Fitting a minibinder to a bacterial outer membrane protein chaperone

The helical site on this bacterial outer membrane protein chaperone poses a problem of mixed chemistry. Its leucines and phenylalanines lie among glutamates, arginines and lysines, so a binder must cover nonpolar surface without burying charges that have no partner. All structures and binding outcomes here are computed predictions, not measurements.

Target sequence: MKNFLRQSWSAVLVGAMALSVHAQAQTEDFRVGFVSTDRIFRESNAAKAAQAKLEQEFSKREKELTDIGTALKTASDKFEREAPTLAESQRATRQKQLVDQDRDFQRKRREFQEDLNSRKNEELQQVLEKANRVIRQVAETEKYDAVLQEAVYINPKHDITDKVIKALNAAAPGAK

Starting binder, 74 residues: MKFQADDGSIIRLDFKNKKGWINDEPVLLFNLGEGVYLAPMSPEPNLLVEFLDDKTILVEIDGEEYKFYLIEED

In silico complex, binder last:
């Protein structure tokens, strides 16, 4: 009778171990990656090319603005020196011309800022589109279940930013 | 030229080479005339930088203004 009960208990122990192993084997690993968008914008060739493109695109308008600003300052300084010797009607005419020139300059400055911001956002979107394709390819190849852009904390072992930048640079148009 | 705000933020400007740095991060600088400069940031709002005098700049970010004071020439 004792040996029969002991055999029954041994069978229960084996069954419990098998269930424990089976439950553990069904636990899924969740692989999380992290990518720094800030580093992509600072370090990638695509982002540097976008920056160079914006600089070149606005270079002529930048010079036009600085030339207008210099001319306006010169005209203003001349008026200040000459105003005491001008007739009142001449002073009024010259003052109006300066005010009108300043208004036009301020308008051109605002237009530059608005156009640059619009073009910056377009270029950023193109860089992000390229980066997102590369991130997807890296994530699929390396079996990540998710890739985060933002984290209060991330263990550095989950950071794939260097790999993404390297892959993005290998696909960059500036490879020529 | 290096400038510092009350919160310890640092802007460095090199007008000879038309380069800028914000907390050591390089930025483009566009000269808008009359001592006003624009630094496009990504993805952050752009910075508008205005010289008040040789030792003081006013930096506008998203409608907020901050004063920076010269702490190092060159």

At the outset, the binder's fourth and fifth strands lay F30, L32 and L38 around target F112, and the following loop reaches target F41 and K120. Each step makes replacements in the best binder so far, called the incumbent.

1. Basically, S9N, E34Q and P43N together push predicted binding upward. Loop residue Q34 still lies against target G69 and F105, but sheds a negative charge near target D102 and hydrogen-bonds to the G69 backbone. Binder N43 keeps proline's contact with target F41, and position 9 has no steady partner. Relief of repulsion is a plausible cause, although no replacement is isolated. All three are kept.

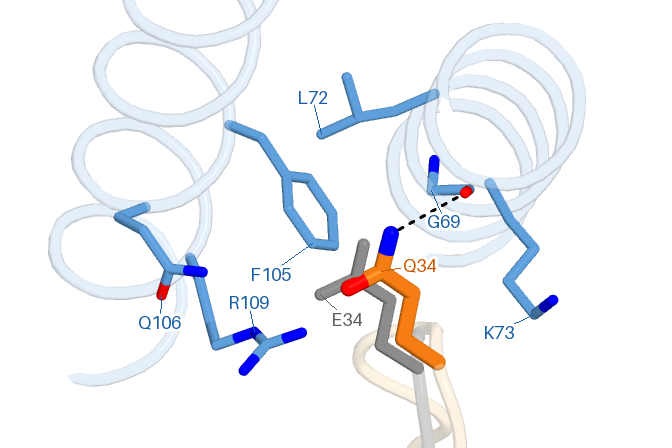
E34Q near target G69, F105 and R109, with the old side chain gray, the new one orange and target residues blue. These views use one predicted model apiece and draw its polar contacts as dashes; the text follows the consensus of the predictions, so the two can differ.

2. The short version for F15L: better predicted binding. Neither side chain at this loop position touches the target steadily, so the contacts do not explain the gain. L15 joins the incumbent.

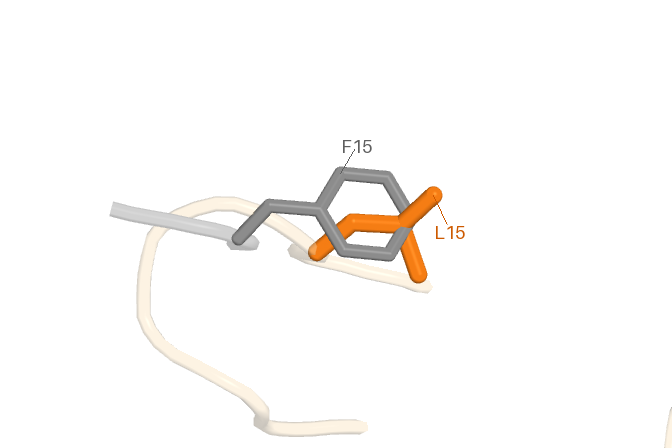
F15L, with no target residue near enough to draw.

3. Seemingly, the variant with F30M, E44L and Y66Q has about the same predicted affinity as the incumbent. On strand 4, M30 gives up target E55 and E62 but still covers target F112 and L116, which suggests that the nonpolar contacts matter more. Binder L44 retains a backbone hydrogen bond to target K120, and position 66 makes no lasting contact. The incumbent stands.

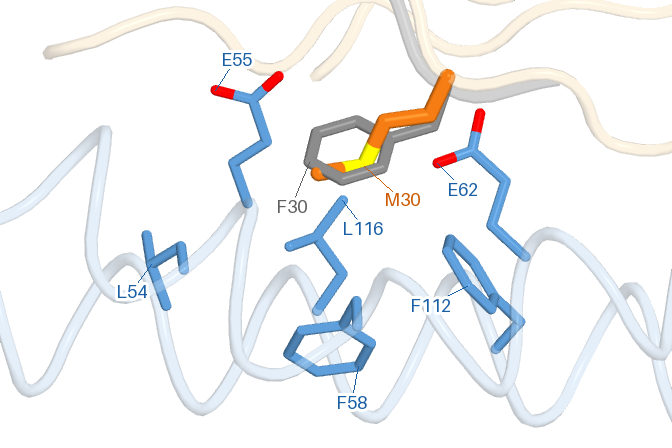
F30M among target E55, F58, E62, F112 and L116.

4. If you make E44L alone, modelled binding essentially stays put. This loop residue bonds to target K120 through its backbone, which leucine can offer as readily as glutamate. The incumbent keeps E44.

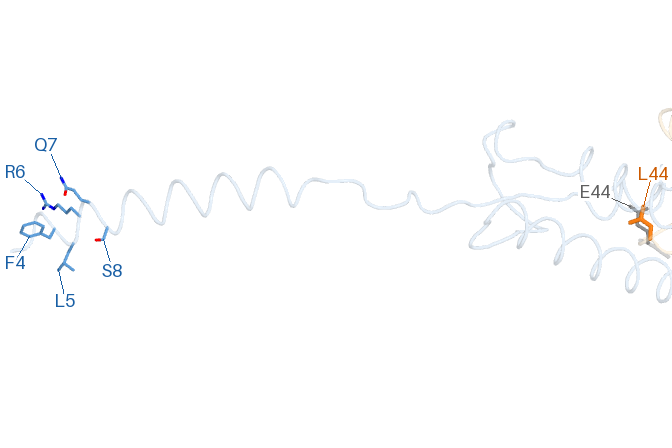
E44L beside target residues F4 through S8.

5. From what the model says, L38Y with L48Y likely diminishes binding. On strand 5, Y38 loses target F112, keeps target Q113 and L116, and hydrogen-bonds to target N117. On strand 6, Y48 adds a hydrogen bond to target Q113, while binder E44 loses its bond to target K120. The larger rings may fit too poorly for their new bonds to compensate. Neither is kept.

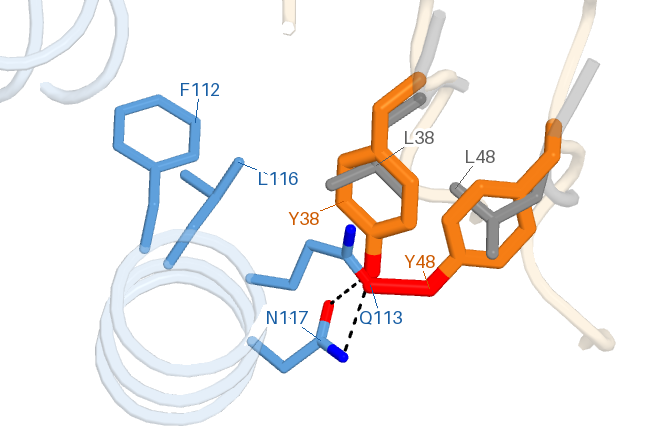
L38Y and L48Y with target F112, Q113, L116 and N117.

6. Basically, Y66L leaves predicted binding where it is. This strand 8 position has no steady target contact with either side chain, consistent with its indifference to the change. The incumbent keeps Y66.

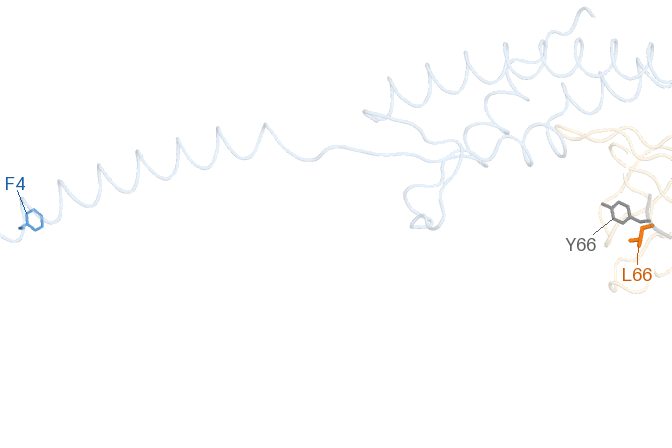
Y66L with target F4.

7. The short version for N9D, E25D and N43S: likely no change in computed binding. The shorter D25 loses a salt bridge to target R42, and D9 loses a contact with target M1. Loop residue S43 trades contact with target W9 and F41 for a hydrogen bond to target D38, and binder E44 lets go of target K120. These contacts may be minor, or the changes may cancel. None is adopted.

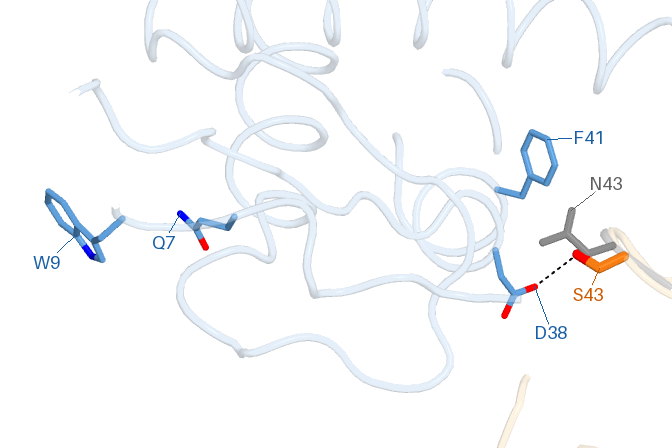
N43S with target Q7, W9, D38 and F41.

8. With P40S and S42M, modelled affinity is seemingly higher than the incumbent's. In the loop, S42 touches target F41, whereas M42 reaches target A50, Q51, E123 and L124. On strand 5, S40 only grazes target L116, on which proline rests. The long, flexible methionine probably buries enough surface to outweigh that loss, though the two replacements are not tested apart. Both are carried forward.

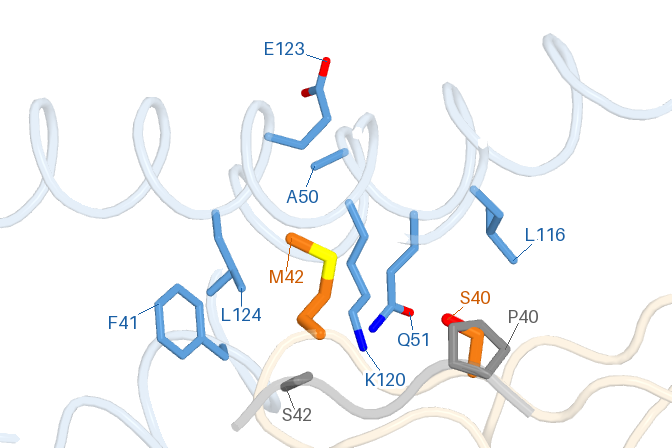
S42M and P40S with target A50, Q51, L116, K120, E123 and L124.

9. If you make F30Y and S40E, predicted binding goes down sharply. The variant cannot be placed reliably on the target, so its contacts are unknown. In the incumbent, F30 nestles among target E55, F58, E62, F112 and L116, where an added hydroxyl might be hard to accommodate. Binder E40 might also force a charge against target L116. Either could be responsible, and both are discarded.

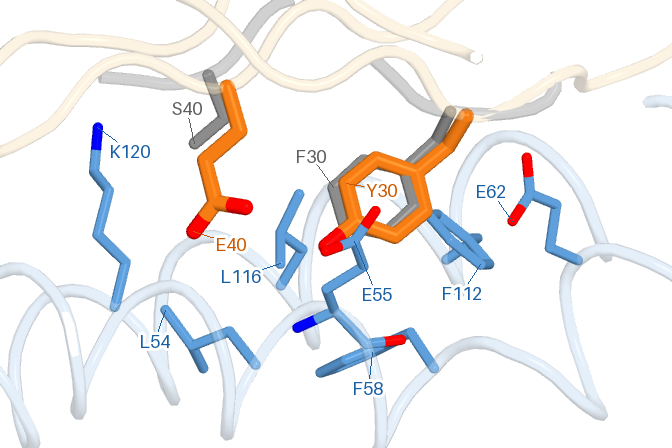
F30Y and S40E, overlaid on the incumbent's pose, with target F58, F112, L116 and K120.

10. From what the model says, L32I with L38N likely weakens binding. On strand 4, I32 keeps most of leucine's contacts but loses target Q113. The polar N38 leaves target F112 and only brushes target Q113 and L116. Thinner nonpolar coverage is the likely cost, which a new bond from binder S40 to target K120 apparently does not repay. The incumbent keeps both leucines.

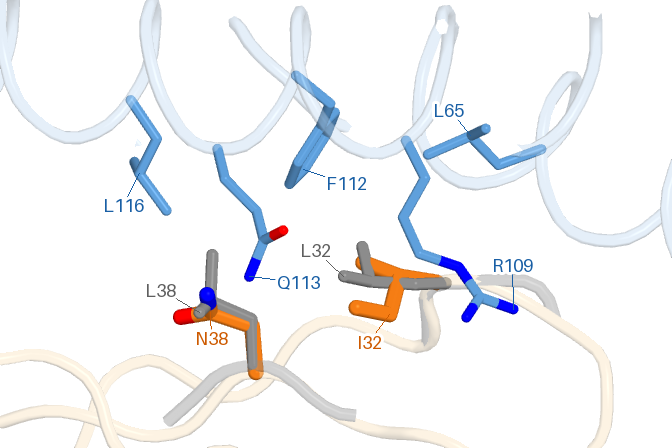
L32I and L38N with target L65, R109, F112, Q113 and L116.

11. Basically, L29K, N31H and M42W push predicted binding far downward. Binder W42 lies against target F41 and R42, abandoning the patch that methionine occupies. On strand 4, position 29 stays marginal, and H31 makes backbone hydrogen bonds with target E62 and T66. The binder shifts, and its L32 loses a bond to target R109. Tryptophan may be too bulky for the patch, but the blame cannot be apportioned. The incumbent stands.

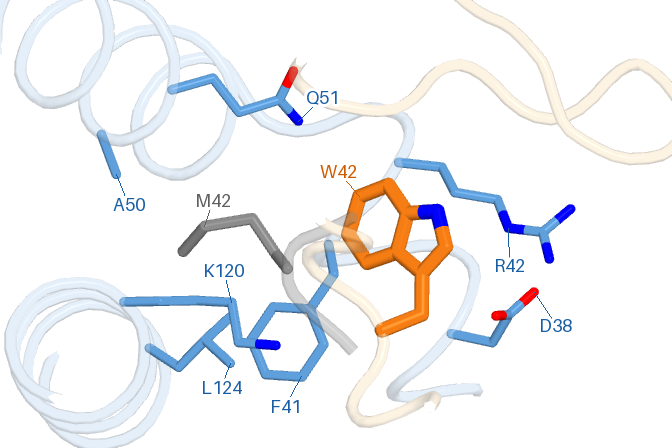
M42W with target F41, R42, A50, Q51 and L124.

12. The short version for L32D with G33Q: worse predicted binding. Binder D32 forms a salt bridge with target R109 but leaves target F112 and Q113, while binder Q33 hydrogen-bonds to target T70. Both positions lose their backbone bonds to R109, the pose shifts, and binder Q34 leaves target G69. The new polar contacts seem a poor exchange for a closely seated strand. Neither replacement is kept.

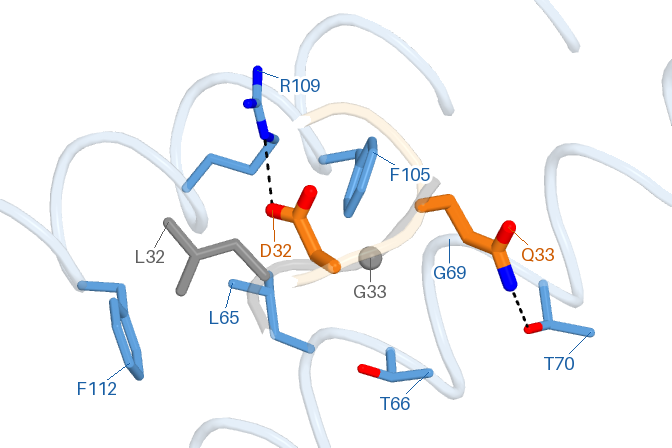
L32D and G33Q with target L65, G69, T70, F105, R109 and F112.

13. Seemingly, V36N with N46F leaves computed affinity about level with the incumbent's. On strand 5, N36 rests against target R109 as valine does. Loop residue F46 exchanges a hydrogen bond to target K120 for packing against target L116, N117 and K120, while binder L38 slips off target F112. Gains and losses may balance, and the incumbent is unchanged.

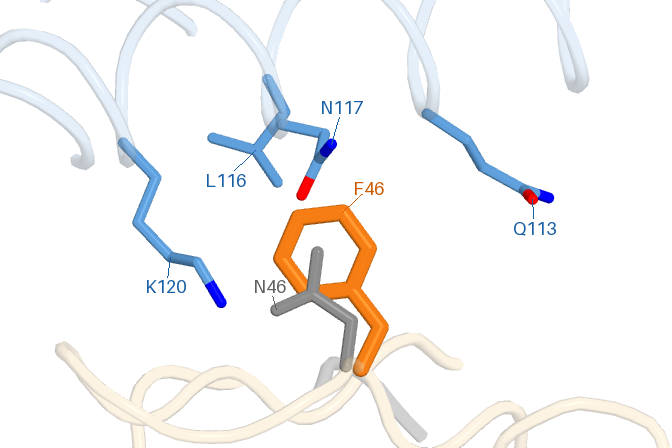
N46F with target Q113, L116, N117 and K120.

14. If you make E25K, expected binding roughly stays put. Reversing this loop residue's charge moves its salt bridge from target R42 to target D38, and binder N43 loses its hydrogen bond to D38. With both charges on offer, this edge of the site appears to accept either partner. The incumbent keeps E25.

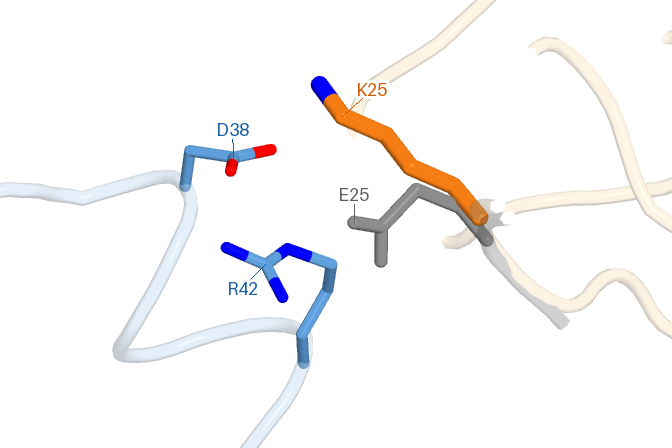
E25K with target D38 and R42.

15. From what the model says, Q34N likely has no appreciable effect on binding. The shorter amide still hydrogen-bonds to the backbone of target G69 and lies against target G69 and F105, so its exact length seems unimportant. Q34 stays.

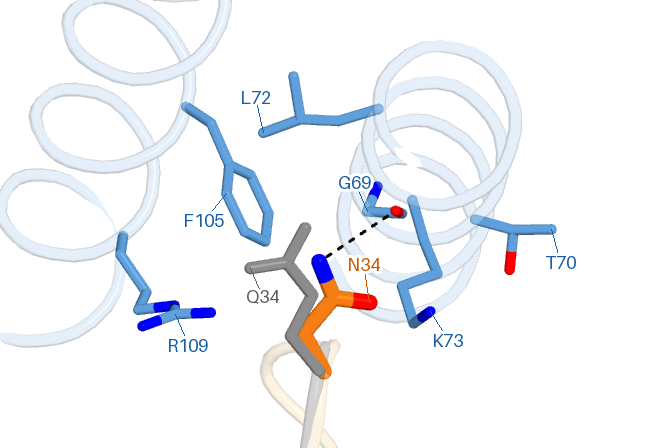
Q34N with target G69, T70, F105 and R109.

The best design overall is the incumbent from step 8, carrying S9N, F15L, E34Q, P40S, S42M and P43N. It is predicted to bind far better than the starting design, and its interface is modelled with confidence.

Final sequence: MKFQADDGNIIRLDLKNKKGWINDEPVLLFNLGQGVYLASMMNEPNLLVEFLDDKTILVEIDGEEYKFYLIEED

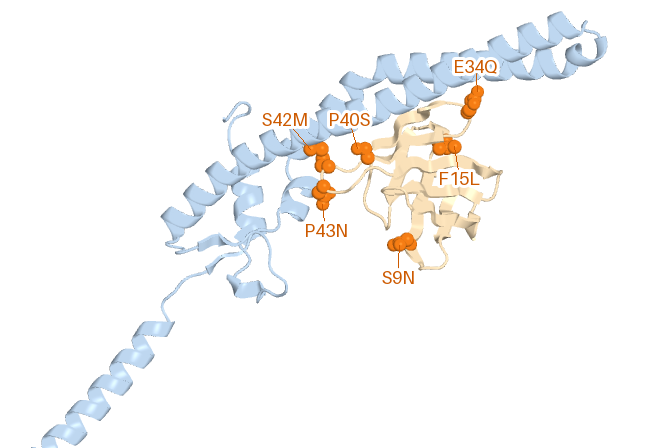
The final complex, with the target pale blue, the binder pale orange and side chains that differ from the start as orange spheres.

Against this target, the predictions favor a nonpolar center: binder F30, L32 and L38 covering target F58, L65, F112 and L116, with methionine tolerated at position 30. Backbone hydrogen bonds from binder positions 31 to 33 to target E62 and R109 appear to seat that center. On the flanks, the favored designs have a neutral amide at binder position 34 and a flexible, nonpolar methionine at 42, reaching target A50 and L124. Binder L15 is also favored, for no visible reason, while positions 25, 36, 44, 46 and 66 tolerate the changes tried.

The predictions disfavor combinations that put polar or charged side chains into the center, or bulky rings at binder positions 38 and 42, although each of these was tried only alongside other replacements. Extra hydrogen bonds and salt bridges do not rescue predicted binding when the central fit is disturbed.